Client: The target is a SWIM-type domain-containing protein from Bacillota: MNFGNWNENVHTDYEQIKRIAFSQRIKSENVTVNAENETAVIVGSDGIYDVTLNSCTCFDFGARNLPCKHMYRLAAELGFLDDLPKTNRKAAKAFKDNIQTDINHYKELYLSGAISIEKFNKIVNALLSK

The starting antibody Fv, numbered sequentially along each chain, is: VH: QVQLQESGPGLVKPSETLSLTCTVSGFLDYEDLFHWVRQAPGKGLEWLGVINLEEIVKYNTPFTSRLTISVDTSKNQFSLKLSSVTAADTAVYYCARSQSMPLKHWGQGTLVTVSS VL: EIVLTQSPDFQSVTPKEKVTITCRASQSIRHNLHWYQQKPDQSPKLLIKHANQLLSGIPSRFSGSGSGTDFTLTINSLEAEDAATYYCQQFYGFPLTFGQGTKLEIK

Here is the predicted structure of the unmutated complex.
Amino acid sequence: MNFGNWNENVHTDYEQIKRIAFSQRIKSENVTVNAENETAVIVGSDGIYDVTLNSCTCFDFGARNLPCKHMYRLAAELGFLDDLPKTNRKAAKAFKDNIQTDINHYKELYLSGAISIEKFNKIVNALLSK
Amino acid sequence: QVQLQESGPGLVKPSETLSLTCTVSGFLDYEDLFHWVRQAPGKGLEWLGVINLEEIVKYNTPFTSRLTISVDTSKNQFSLKLSSVTAADTAVYYCARSQSMPLKHWGQGTLVTVSS
Amino acid sequence: EIVLTQSPDFQSVTPKEKVTITCRASQSIRHNLHWYQQKPDQSPKLLIKHANQLLSGIPSRFSGSGSGTDFTLTINSLEAEDAATYYCQQFYGFPLTFGQGTKLEIK
């Protein structure tokens, strides 16, 4: 079972696994769900997004026309992510845990003067592009 | 905290390509959006387009055939190329950064004049 | 495309007066309306985000209100340094758009 009109295969791509992982970082206080209409309003750091299971007003959805992290967050709030294969959820968690740990490590190296900001950003881009 | 600085030639000949670079000081975040905005002398602000760190772009409709925005994270830079320029492309060009919607951080701007 | 129409285009004002600038969106943008101040020869500066959220460091004489299609920027007691051009902006939908601007001058 998937959510909205998305083919289940969409959610297995690496870029979609990354967005599933990032959806877990959205704070609950910033999410307002209308379960009856299957919609949400999600407040970002500098934006307010209208979210459905098929669309979002954010840049990511507008540019890619594929599920963004906000759409996955709505799906999670409605219980639809429990229908994804367990391996997809484990891959998303492992991605989030590994990437964040690495980013924090290199951030400390930058703050200590051990690497330049340019090198830090190159490393982070490589980690996110994998 | 975060600073942006435009650089590039101040004078470009008609029919040639306008090329600008924006250098960012500070950390790049996967949610960062980098914009180009221009302002013709005495006129209002005109949004040109945006890029993120995944190199996903959106361009304002009139510019889709002439505009290329790119990013080089190893240099903390993003750039603009606008081909086939005319006098109508004379403007101050700004780079700006957002994480969602408002353009919180702006460069100082650089005037580009299109003239023979 | 979401069109933002500001009013007035220009206003000459006396210090200490209350100034009101309006911005109307061609469709609902909820609270996704932002206000910028641009002084001569300077880059734009974000004043207010999400219609009514004043940025840190911006004087409290500035305020914003509205939602949906009709928005207002208010300067409750104009100072000489507030002479500038003011822009509203949205990125609720592509493309990102600005209002045409409102220029305030001191009498």

Consultant: Every structure and binding change here comes from a computed prediction, not a lab measurement.

Client: VH P102 rests against target D46. Does P102N improve binding?

Consultant: No, predicted binding gets worse. The mutant cannot be placed reliably on the target, so contacts offer no explanation.

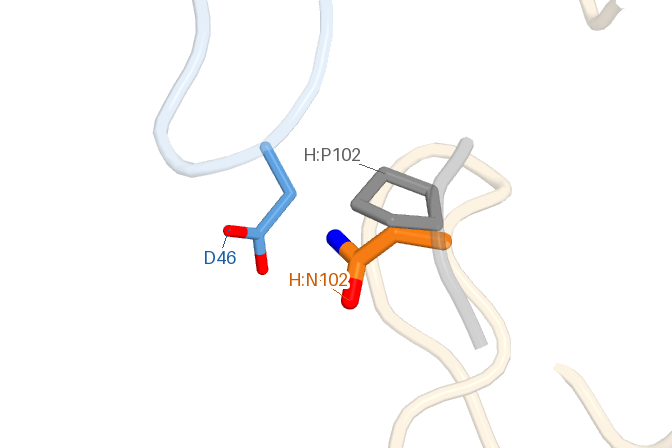
VH P102N beside target D46, with the old side chain gray, the new one orange and target residues blue. Only one of the repeated predictions is pictured each time, with dashes for its possible hydrogen bonds; some don't hold up in repeat predictions, and the text doesn't count them.

Client: VH L33 lies against target F59, while VH M101 grazes target D46, Y49, T57 and C58. Does L33F/M101L strengthen or weaken the complex?

Consultant: It weakens the modelled complex and leaves its arrangement uncertain. Phenylalanine may crowd target F59, but either mutation could be responsible.

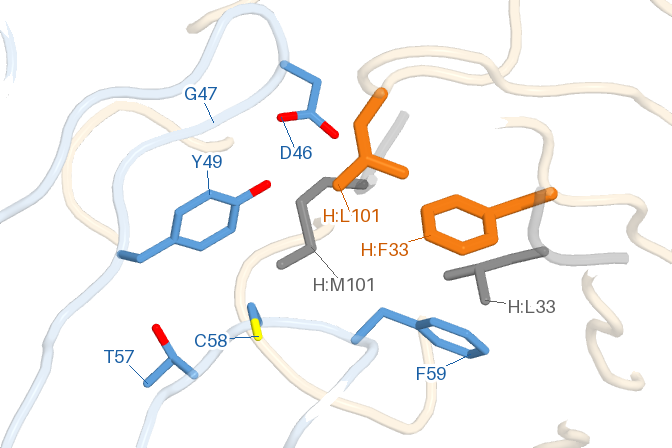
VH L33F/M101L with target D46, G47, Y49 and T57 to F59.

Client: VL Y92 hydrogen-bonds to target D50 and leans on it and T57. Is Y92S an upgrade?

Consultant: No, more of a predicted sidegrade. Serine makes no lasting contact, and VH L28 and N76 lose target N121. New contacts may compensate: VH Q99 bonds to target S45, and VL H50 meets target I48. Tyrosine stays.

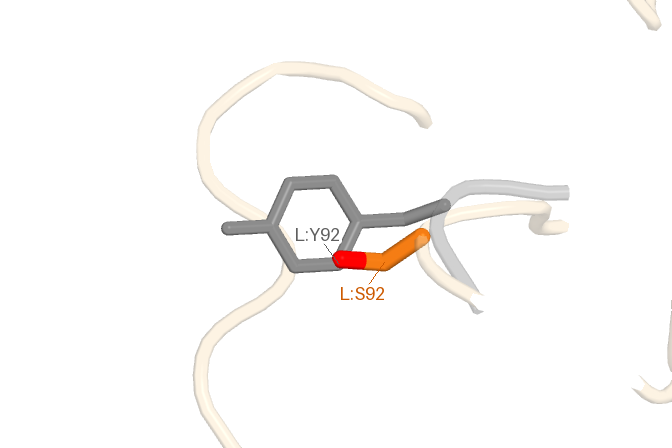
VL Y92S, with the old binder overlaid on the new pose.

Client: VL H31 only brushes target I48. Does H31G improve binding?

Consultant: No, it's predicted to be roughly neutral and isn't kept. Glycine brushes the same residue, suggesting the histidine ring contributes little.

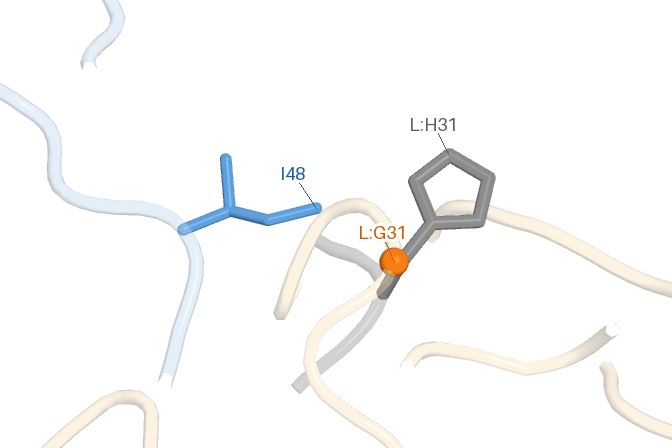
VL H31G beside target I48.

Client: VH E54 forms salt bridges with target K18 and R19, near the target's acidic E15 and D60. Does E54D strengthen or weaken the complex?

Consultant: It's predicted to weaken it, with no dependable placement. Aspartate keeps the charge but is one carbon shorter, so it may struggle to reach those basic helix residues.

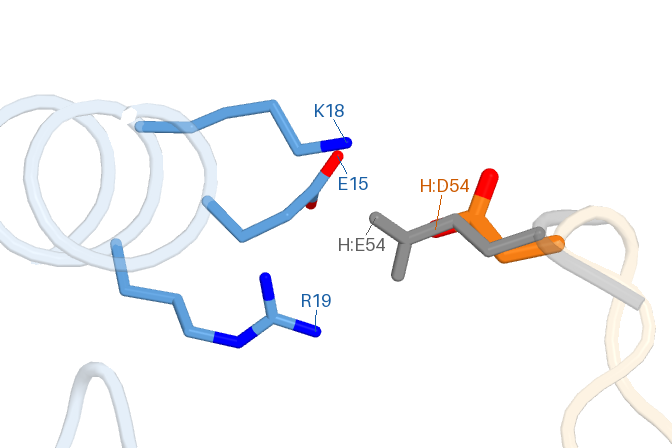
VH E54D with target E15, K18 and R19.

Client: VL N32 hydrogen-bonds to the backbone of target I48. Is N32Q an upgrade?

Consultant: No, a computed sidegrade, so it's set aside. The longer amide keeps that bond and adds packing there, perhaps offset by VL Y92 no longer resting on target D50.

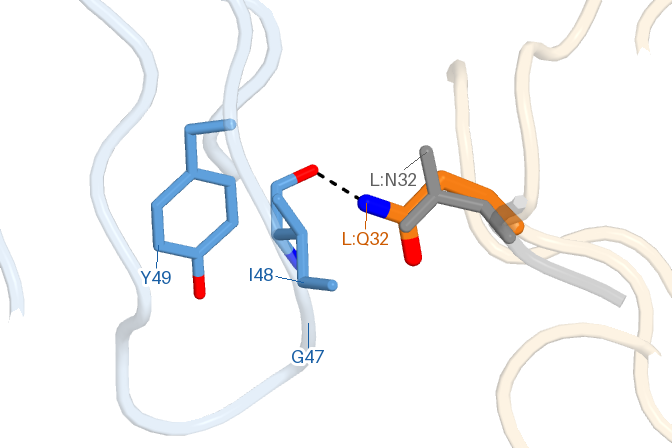
VL N32Q with target G47, I48 and Y49.

Client: Does replacing that same backbone-bonding amide with a ring, VL N32H, improve binding?

Consultant: Yes, in the prediction, making this the best design so far. Histidine hydrogen-bonds to target D50, which loses its contacts with VL Y92 and its packing with VL R30. VH K104 gains a salt bridge to target D46, and VH Q99 and S100 settle against the same loop. The benefit may come from this wider adjustment.

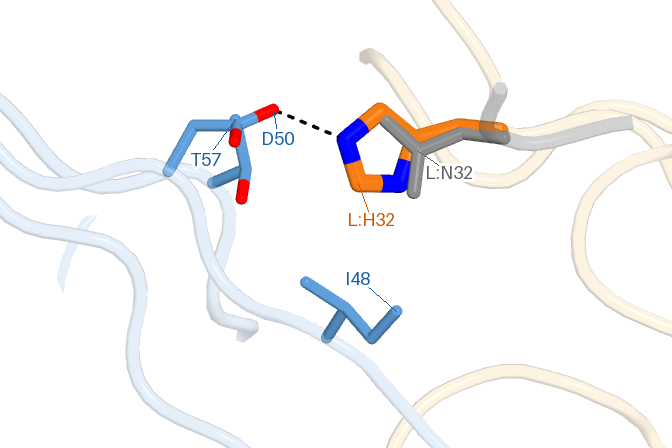
VL N32H with target I48, D50 and T57, the old binder overlaid on the new pose.

Client: VH S100 nestles against the target loop, hydrogen-bonding to the backbone of S45, D46 and G47. Does S100Y strengthen or weaken the complex?

Consultant: It greatly weakens the predicted complex. No trustworthy arrangement emerges, but the ring is probably too bulky for serine's niche.

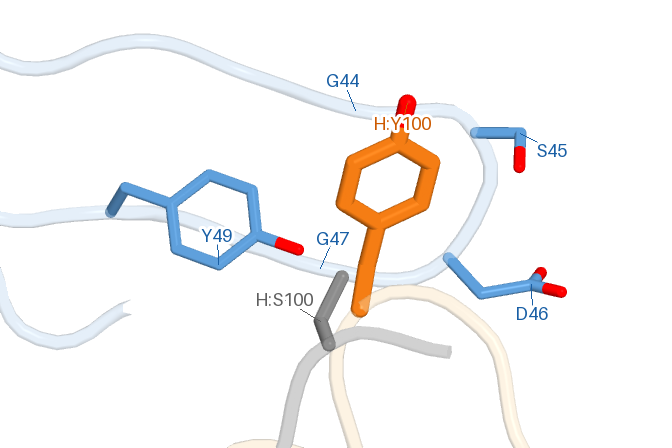
VH S100Y with target G44 to G47 and Y49.

Client: VL H32 now bonds to target D50. Is H32M an upgrade?

Consultant: No, a predicted downgrade, so histidine stays. Methionine merely skims target I48 and cannot donate a side-chain hydrogen bond. Asparagine, glutamine and histidine all can, which likely matters here.

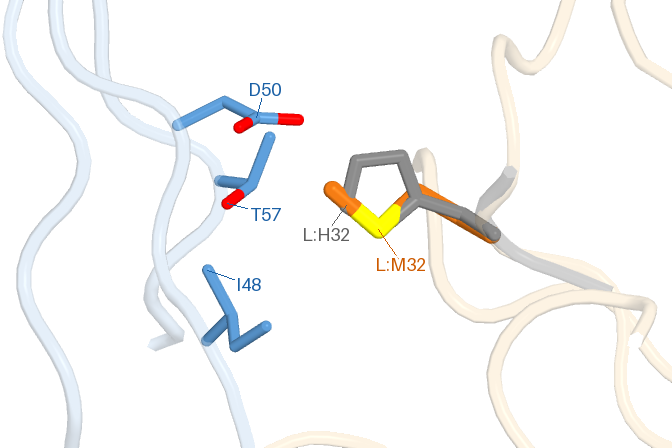
VL H32M with target I48, D50 and T57.

Client: VL F91 has no consistent contact with the target. Does F91S improve binding?

Consultant: Yes, computed binding improves, and it joins N32H in the best design so far. Serine hardly reaches target T57, but VL H32 now presses on that residue, and VL R30 regains packing against target D50. Removing bulk may let these neighbours sit closer.

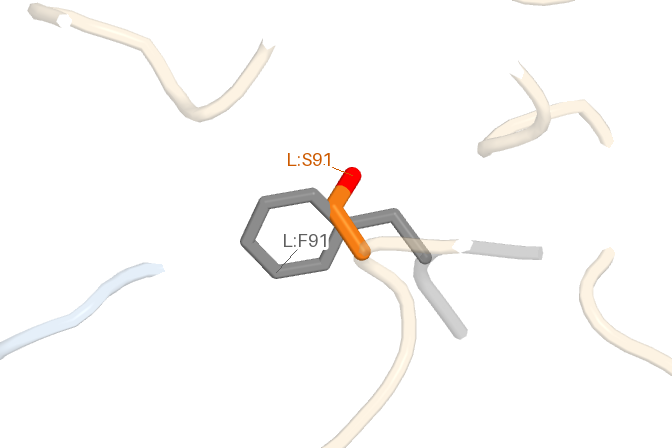
A close-up of VL F91S.

Client: VH G26 grazes target K119, and VH E31 forms a salt bridge with target K69. Does G26R/E31R strengthen or weaken the complex?

Consultant: Neither, by prediction, and the pair isn't kept. VH R26 finds no stable partner, while VH R31 hydrogen-bonds to target S45 in place of VH Q99. Salt bridges to target K69, R19 and D46 disappear, so the contacts don't explain the even result.

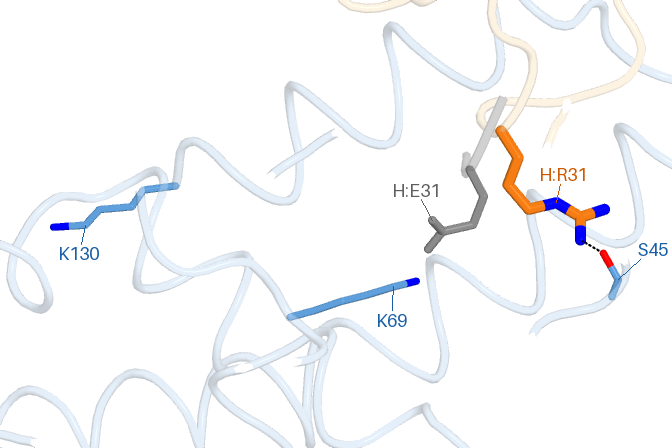
VH E31R with target S45, K69 and K130.

Client: VH N52 sits against target F59. Is N52P an upgrade?

Consultant: No, a large predicted downgrade, with the binder's position unresolved. Proline restricts the backbone and removes its amide hydrogen, which may distort the CDR-H2 loop around that ring.

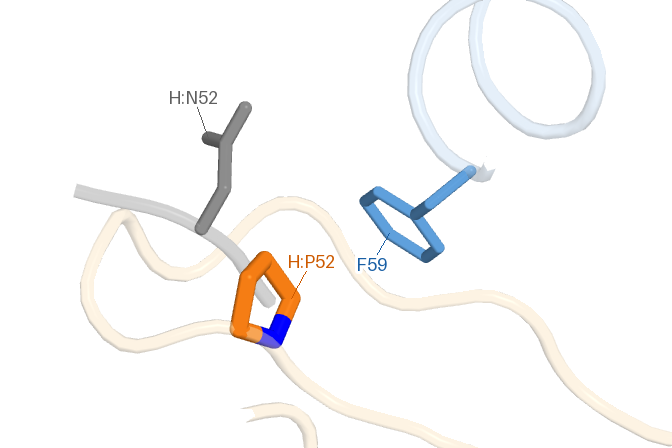
VH N52P beside target F59.

Client: VH S100 still touches target D46 and G47 and bonds to their backbone. Does S100K improve binding?

Consultant: No, it makes predicted binding much worse. Lysine lies along target G44, D46, G47 and Y49 without serine's hydrogen bonds, and VH Q99 loses its bond to target S45. Although VL K49 gains a salt bridge to target D46, this niche again seems to need something small.

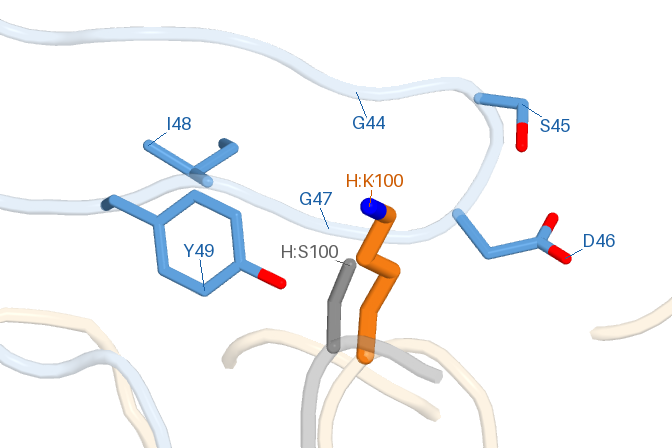
VH S100K with target G44 through Y49.

Client: VH F27 currently lies against target K119, K122 and I123, and VH P102 now only brushes target D46. Does F27S/P102N strengthen or weaken the complex?

Consultant: It strengthens the modelled complex, and both mutations are kept. VH S27 has no persistent contact. VH N102 and Q99 gain hydrogen bonds to target D46, while VH S100 and VL K49 lose theirs to that loop's backbone. P102N alone fares worse in the starting design, so its effect may depend on F27S or the VL changes. Neither mutation can take sole credit.

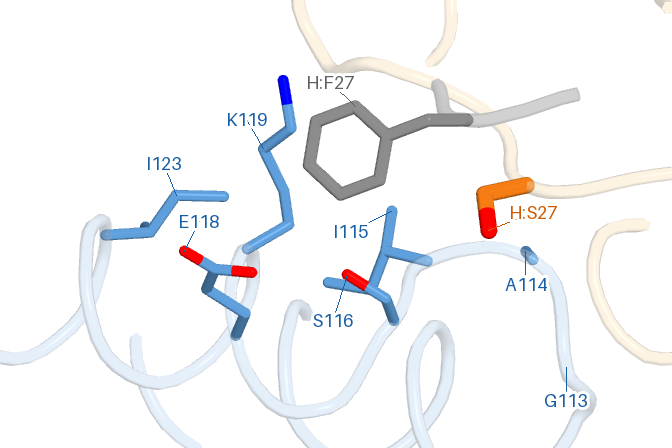
VH F27S with target G113 to S116, E118, K119 and I123.

Client: Which design is best overall?

Consultant: The one carrying VH F27S/P102N and VL N32H/F91S, which ranks far above the start and has a confidently predicted interface: VH: QVQLQESGPGLVKPSETLSLTCTVSGSLDYEDLFHWVRQAPGKGLEWLGVINLEEIVKYNTPFTSRLTISVDTSKNQFSLKLSSVTAADTAVYYCARSQSMNLKHWGQGTLVTVSS VL: EIVLTQSPDFQSVTPKEKVTITCRASQSIRHHLHWYQQKPDQSPKLLIKHANQLLSGIPSRFSGSGSGTDFTLTINSLEAEDAATYYCQQSYGFPLTFGQGTKLEIK

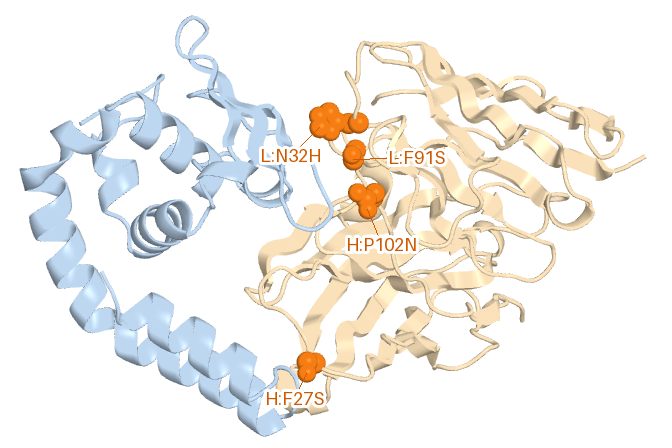
The final complex, with the target pale blue, the binder pale orange and side chains that differ from the start as orange spheres.

Client: What does this target want from a binder?

Consultant: The predictions favor a largely hydrophobic cradle for target F59, formed by VH L33, V50, N52, I56 and M101 with VL F94. Nearby, they prefer glutamate's reach at VH 54 for target K18 and R19.

At the target loop around D46, they favor polar partners: a small serine at VH 100, hydrogen bonds from VH Q99 and, in this combination, N102, and a salt bridge from VH K104. Target D50 is best served by VL R30 and a hydrogen-bonding histidine at VL 32, with a small residue at VL 91.

VL 31, VL 92 and the VH 26/31 pair appear more tolerant. The predictions argue against bulk at VH 100, proline at VH 52, a shorter acid at VH 54, methionine at VL 32 and the VH L33F/M101L pair.